# Reshaping a helical minibinder against Aste57867_14969

The target was the eukaryotic protein Aste57867_14969, possibly a single domain of it: MRQFHLLRNRYHCPTVNVEKLWSLVSEQTKTAAETSKDGKAPIIDVTKSGYFKVLGKGRLPAVPVIVKAKYFSQEAENKIKAVGGACLLTA

The starting binder was a helical protein of 71 residues: SAAERERLQEAYAQLLVMHNNLLRRADDRNARALRRDIERVLRGGLSRRALRRRMARLRRIKRRIDAAEHQ

In silico complex, binder last:
Amino acid sequence: MRQFHLLRNRYHCPTVNVEKLWSLVSEQTKTAAETSKDGKAPIIDVTKSGYFKVLGKGRLPAVPVIVKAKYFSQEAENKIKAVGGACLLTA
Amino acid sequence: SAAERERLQEAYAQLLVMHNNLLRRADDRNARALRRDIERVLRGGLSRRALRRRMARLRRIKRRIDAAEHQ
């Protein structure tokens, strides 16, 4: 007796992989980040797109990004830091 | 306020990213020291005044690295 109860919000943790992070922002934001002269990075708050946790599957382009989420897997954190970005925890 | 603390955290994260980008251009002892200082501060109390001081320090380090690349 489990399948319908698995949809309750208490146990629901929407996730997004690093390969999809840049799809959460406009092409204008993406282009601005790629051409930034002062080294500033965009902030991608995945909770505003309905996600709680960032997972590490896939490739993250070599453009620095600041990511805000409730949780990060170790692999996701490693990949974000490897491109020169930063991870911020949000409530 | 919580909103002001969040904005300060974001500003310090930006400063850290700018330092990482600078260190990719040049391995610099002063840049490494400032990055470590910023990482330490992100765990503690943040202030707008302290942010301004660290941004100014970053600009001085960047000017030195820029000059070295044009010699």
């Amino acid at each position: 007796m489990r399948q319908f109860h698995l949809l309750r919000n208490r146990y629901h943790c929407p996730t997004v992989n690093v390969e999809k992070l840049w799809s959460l922002v406009s092409e204008q934001t993406k282009t601005a980040a790629e051409t930034s002269k002062d080294g500033k990075a965009p902030i991608i708050d995945v909770t505003k797109s309905g996600y709680f946790k960032v997972l590490g599957k896939g490739r993250l382009p070599a453009v620095p990004v600041i990511v805000k989420a409730k949780y990060f897997s170790q692999e996701a954190e490693n990949k974000i830091k490897a491109v020169g970005g930063a991870c911020l925890l949000t409530a | 306020s919580a909103a002001e603390r969040e904005r300060l955290q974001e500003a310090y994260a930006q400063l850290l990213v700018m330092h990482n980008n600078l260190l990719r251009r040049a391995d610099d002892r002063n840049a490494r020291a400032l990055r470590r200082d910023i990482e330490r501060v992100l765990r503690g109390g943040l202030s707008r005044r302290a942010l301004r001081r660290r941004m100014a320090r970053l600009r001085r380090i960047k000017r030195r690295i820029d000059a070295a690349e044009h010699q």

The site spanned strands carrying the target's Ile43, Ile66, Lys68 and Leu88, loops around Ala41 and Gly84, and a helix bearing Lys81 and Val83. The binder's first helix lay across it. All structures and binding effects here were computed, and none was measured in an experiment.

## The middle of the first helix

Round 1 tried A13L, where the binder's Ala13 rested against the target's Ile66 and Leu88. Predicted affinity was essentially unchanged, and the starting design stayed. Leu13 kept Leu88 but lost Ile66, so the extra bulk apparently bought no better fit.

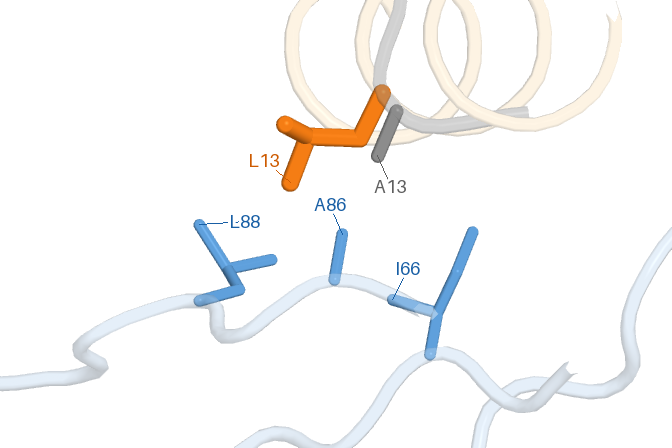
A13L near the target's Ile66, Ala86 and Leu88, with the old side chain gray, the new one orange and target residues blue. The close-ups each come from a single predicted structure, whose polar contacts are dashed; a bond that most other predictions lack is treated as absent in the text.

Round 2 combined A13G+H19V, changing the same alanine and a histidine with no steady target contact. Predicted affinity rose, making this the best design so far. Gly13 only grazed Ile66, Ala86 and Leu88, and Val19 made no lasting contact. The binder's Gln9 gained a hydrogen bond to the backbone of Leu89, while its Arg24 switched from the backbone of Val83 to that of Ala82. Removing a methyl group may have let the helix settle differently, though neither change was tested alone.

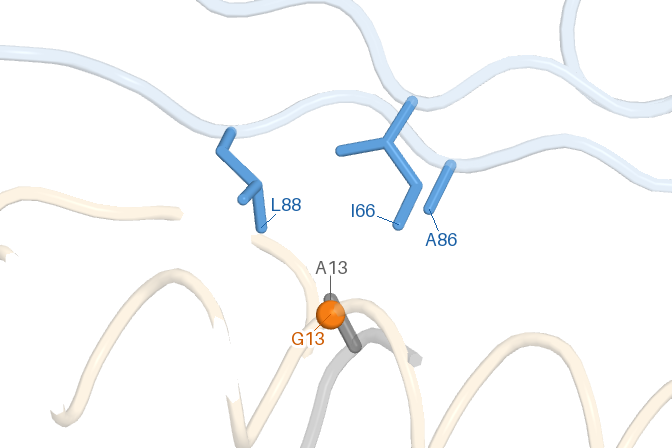
A13G beside the target's Ile66, Ala86 and Leu88.

## The flank shared with the second helix

In round 3, Y12R+L42F replaced the binder's Tyr12, which leaned on the target's Leu88, and the second helix's Leu42, which brushed Lys81, Cys87 and Leu88. The variant was far less likely to bind, by the model, and was dropped. It had no reliable placement. A charge beside the greasy Leu88, or crowding by phenylalanine, could have been responsible.

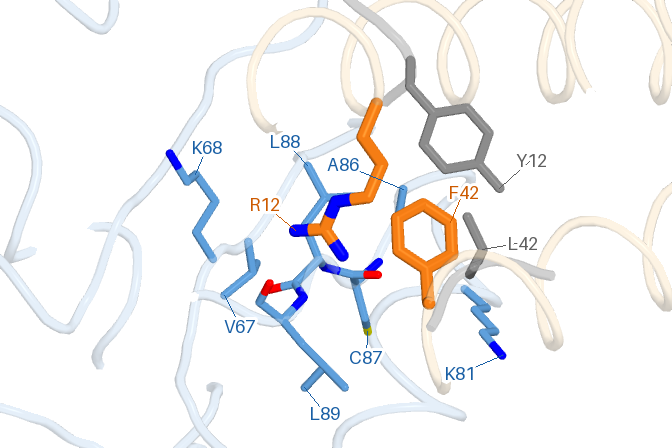
Y12R+L42F laid onto the earlier pose, near target residues including Lys81, Cys87 and Leu88.

Round 4 brought L16R+R43Q. The binder's Leu16 lightly touched Ala86, and its Arg43 formed a salt bridge with Glu77 and lay against Leu89. The pair was predicted to weaken binding and was discarded. Arg16 packed against Ala86 but sat near the target's positive Lys81, while Gln43 lost the arginine's contacts. Trading an attraction for a repulsion probably explained the loss.

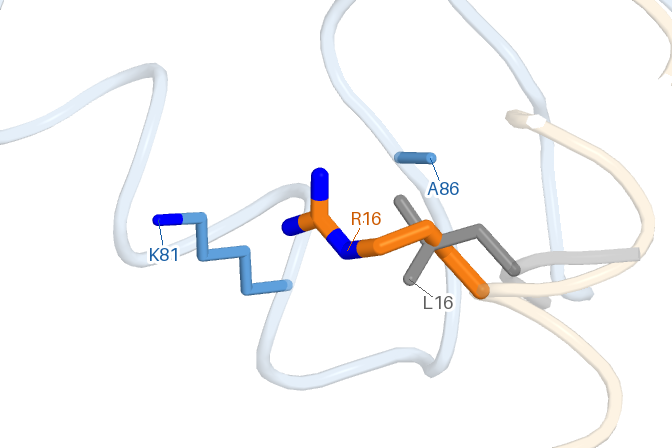
L16R with the target's Lys81 and Ala86.

## Along the interface and out to the third helix

Round 5 tested V17L+R24H. The binder's Val17 nestled against Ile66 and Gly85, and its Arg24 hydrogen-bonded to the backbone of Lys81 and Ala82. Predicted affinity fell steeply, and the pair was set aside. The model could not settle on a complex. Leucine may have fitted poorly, or histidine may have lacked arginine's reach.

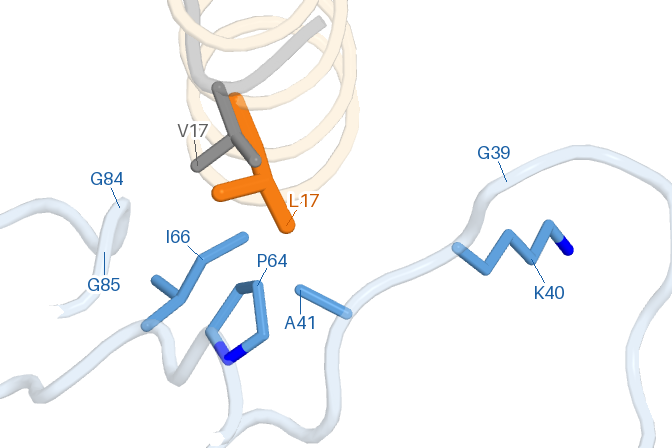
V17L laid onto the earlier pose, among target residues including Ala41, Ile66 and Gly85.

E10V+E39Q came in round 6. The binder's Glu10 touched Ile43 and formed a salt bridge with Lys68, while its Glu39 lay against Lys81. This was predicted to be very harmful and went no further. The pose became uncertain, plausibly because both changes removed a negative charge beside a target lysine.

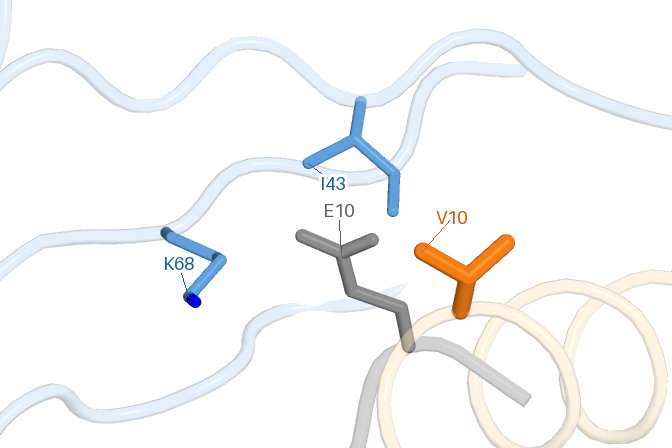
E10V by the target's Ile43 and Lys68.

Round 7 made K62R, at a third-helix lysine without a steady target partner. The swap was predicted to be harmless but no improvement, so Lys62 stayed. Arg62 kept the charge and also found no partner, although the binder's Leu16 now packed against Ala86.

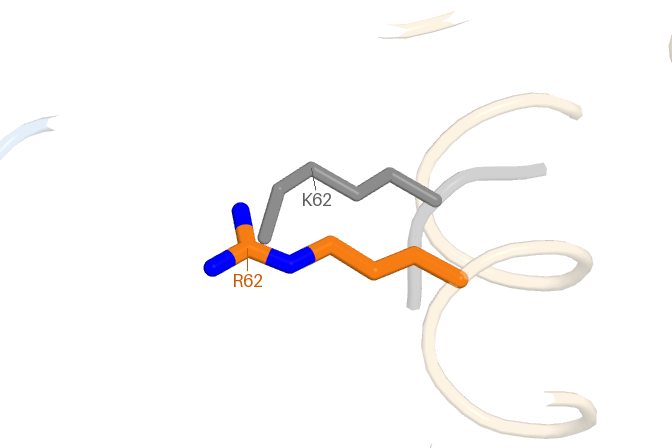
K62R with the old binder laid onto the new pose and no target residue close enough to draw.

## Facing the target's loops

Round 8 paired V17Y+N21L. The binder's Val17 sat against Ile66 and Gly85, and its Asn21 skimmed Pro64 and Gly84. Binding was predicted to weaken greatly, so neither change was kept. No trustworthy pose emerged. Tyrosine may have been too large for valine's space, though the leucine could have contributed.

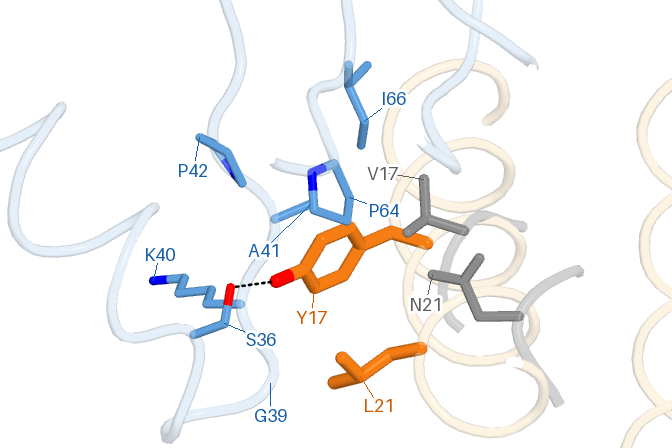
V17Y+N21L near target residues including Ala41, Pro64 and Ile66.

Round 9 introduced N21R+A67E, changing that same asparagine and a third-helix alanine with no stable target contact. The result was more likely to bind, by the model, and became the best design so far. Arg21 hydrogen-bonded to the backbone of the target's Gly39, while Glu67 stayed unengaged. The binder's Leu16, Val17 and Asn20 gained packing against Ala86, Ala41 and Gly84, respectively, though its Glu39 stopped packing against Lys81. Arginine's longer reach offered a likely explanation, but Glu67 may have helped too.

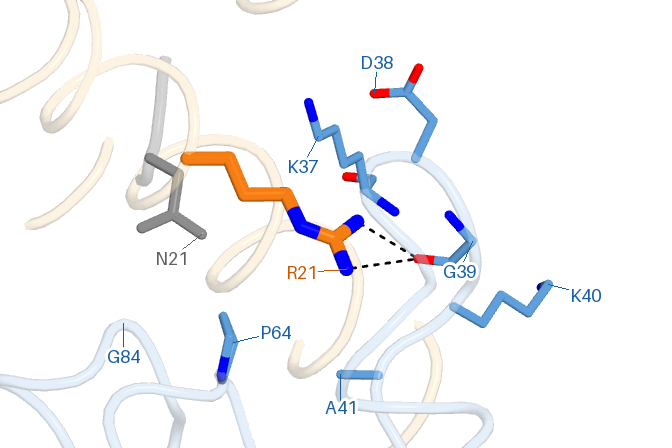
N21R among target residues including Asp38, Gly39 and Pro64.

## The first helix from end to end

Round 10 tried A3E near the binder's N terminus, where alanine made no steady target contact. Predicted affinity dropped, and Ala3 was retained. Glu3 found no partner either. The binder's Glu39 lost a salt bridge to Lys81, Asn20 left Gly84, Arg24 moved from the backbone of Val83 to that of Lys81, and Tyr12 gained Leu88. How this distant change caused those shifts was unclear.

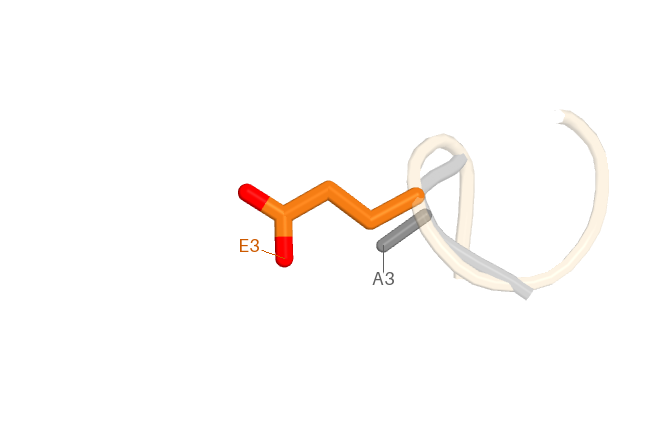
A3E, with no target residue near enough to draw.

In round 11, V17S+E39W replaced the binder's valine against Ala41, Ile66 and Gly85, and its glutamate paired with Lys81. The model rated binding far less likely, and the variant was dropped. The binder adopted a different pose, with Ser17 just grazing Ala91 and Trp39 lacking a steady contact. Losing both hydrophobic packing and a salt bridge may have unseated it.

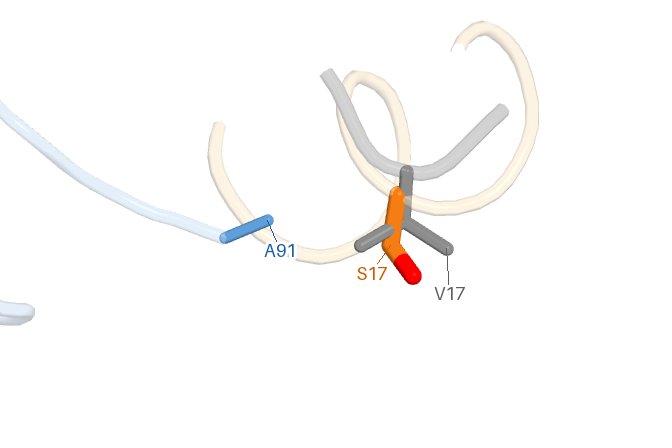
V17S near the target's Ala91, with the old binder laid onto the new pose.

Round 12 tested E10I+Y12I. The binder's Glu10 still engaged Ile43 and Lys68, whereas Tyr12 had no steady contact in this design. A large fall in predicted affinity ruled the pair out. Ile10 kept Ile43 but could not form the salt bridge, Ile12 made no lasting contact, and the binder's Glu39 lost its bridge to Lys81. Packing alone seemed insufficient at position 10, although Ile12 may have shared the blame.

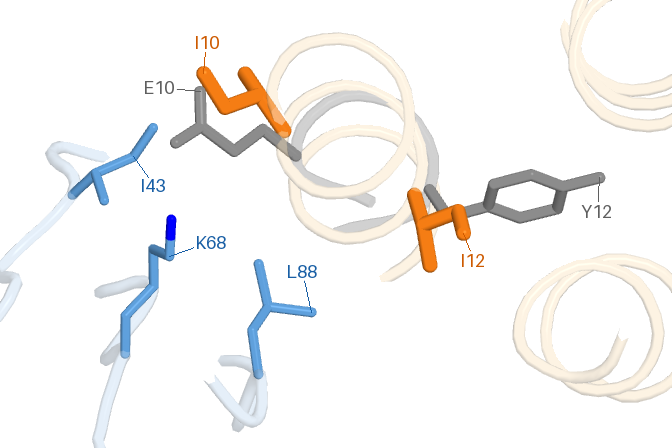
E10I+Y12I with the target's Ile43, Lys68 and Leu88.

Round 13 combined G13W+Q14G. The binder's Gly13 lay lightly over Ile66, Ala86 and Leu88, while its Gln14 packed against Lys40 and Ile66 and hydrogen-bonded to the backbone of Ala41. The changes were predicted to be strongly harmful and were abandoned. The model could not place the binder with confidence. Tryptophan may have exceeded the room that leucine had found, and glycine removed the glutamine's whole side chain.

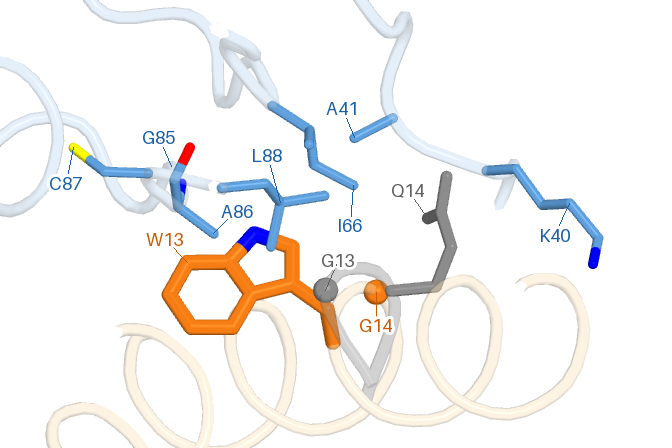
G13W+Q14G laid onto the earlier pose, near target residues including Ala41, Ile66 and Leu88.

Round 14 made R21N+R24L, replacing binder arginines that hydrogen-bonded to the backbone of Gly39 and Val83, respectively. Predicted affinity fell sharply, so both arginines stayed. No dependable pose was found. Earlier designs had tolerated Asn21, casting more suspicion on Leu24, whose side chain cannot donate a hydrogen bond.

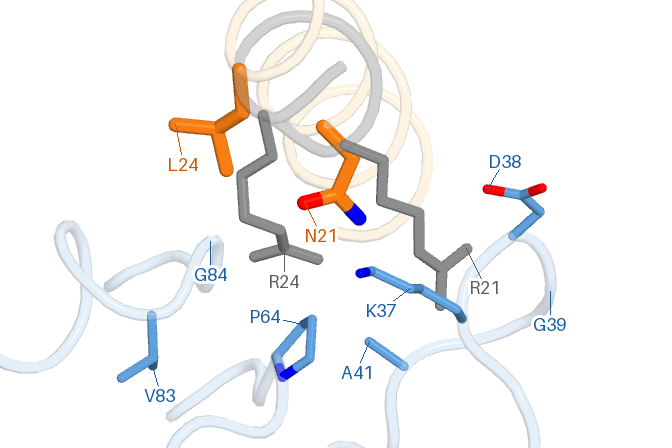
R21N+R24L near target residues including Gly39, Val83 and Gly84.

Round 15 tried E6Q+E10W. Both binder glutamates formed salt bridges with Lys68, and Glu10 also touched Ile43. This variant was much less likely to bind, by the model, and was rejected. Its position on the target was unresolved, perhaps because Lys68 lost its acidic partners while a bulky ring arrived beside it.

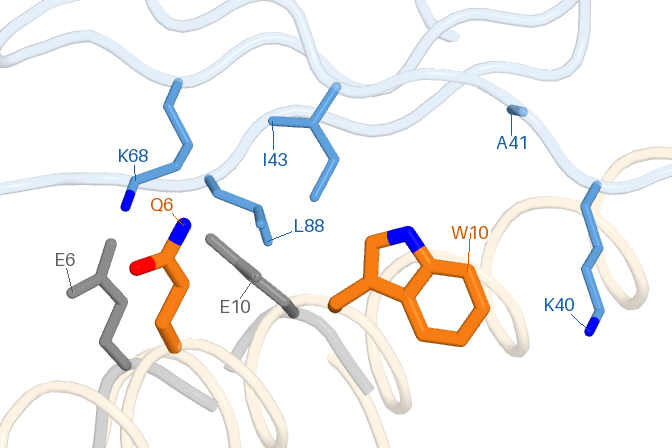
E6Q+E10W near target residues including Ile43 and Lys68.

## The third helix

Round 16 made R54L, at a binder arginine with no steady target contact. It was predicted to strengthen binding greatly and was kept. Leu54 had no steady contact either, and the only gain was the binder's Arg21 packing against Asp38. That hardly explained so large an effect. Leucine might have steadied the fold, or less positive charge might have suited this lysine-rich site.

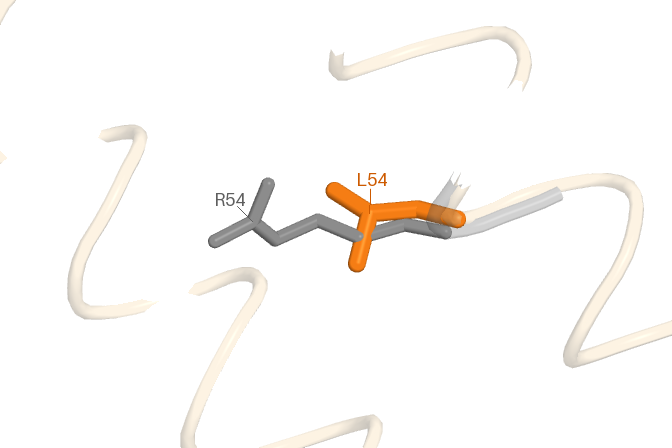
R54L, with no target residue within drawing range.

## The whole interface

The best design overall carried A13G+H19V+N21R+A67E+R54L. It had a confidently modelled interface and far higher predicted affinity than the start.

Its sequence was: SAAERERLQEAYGQLLVMVNRLLRRADDRNARALRRDIERVLRGGLSRRALRRLMARLRRIKRRIDEAEHQ

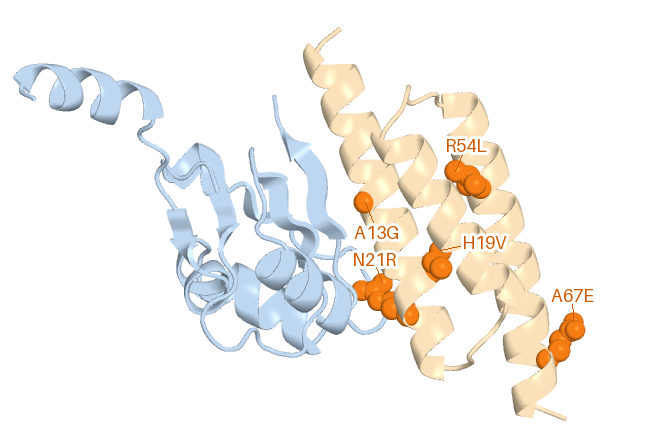
The final complex, with the target pale blue, the binder pale orange and side chains that differ from the start as orange spheres.

The predictions favored a first helix with acidic Glu6 and Glu10 facing the target's Lys68, Gln9 and Gln14 bonding to the backbone of Leu89 and Ala41, and compact, hydrophobic Val17 against Ala41 and Ile66. Glycine served at position 13, though leucine was tolerated. Farther along, the binder's Asn20 bonded to Gly84, and the long Arg21 and Arg24 reached the backbone at Lys37, Gly39 and Val83. On the flank, they favored Leu16 against Ala86, Leu42 against Leu88 and acidic Glu39 opposite Lys81. Away from the interface, leucine was preferred to arginine at binder position 54.

The model disfavored removing those acids, placing positive charge near the target's Lys81, replacing the binder's Val17 or Arg24, and putting large rings at positions 10, 13 or 17. These warnings came from paired changes, so each remains tentative for any single residue.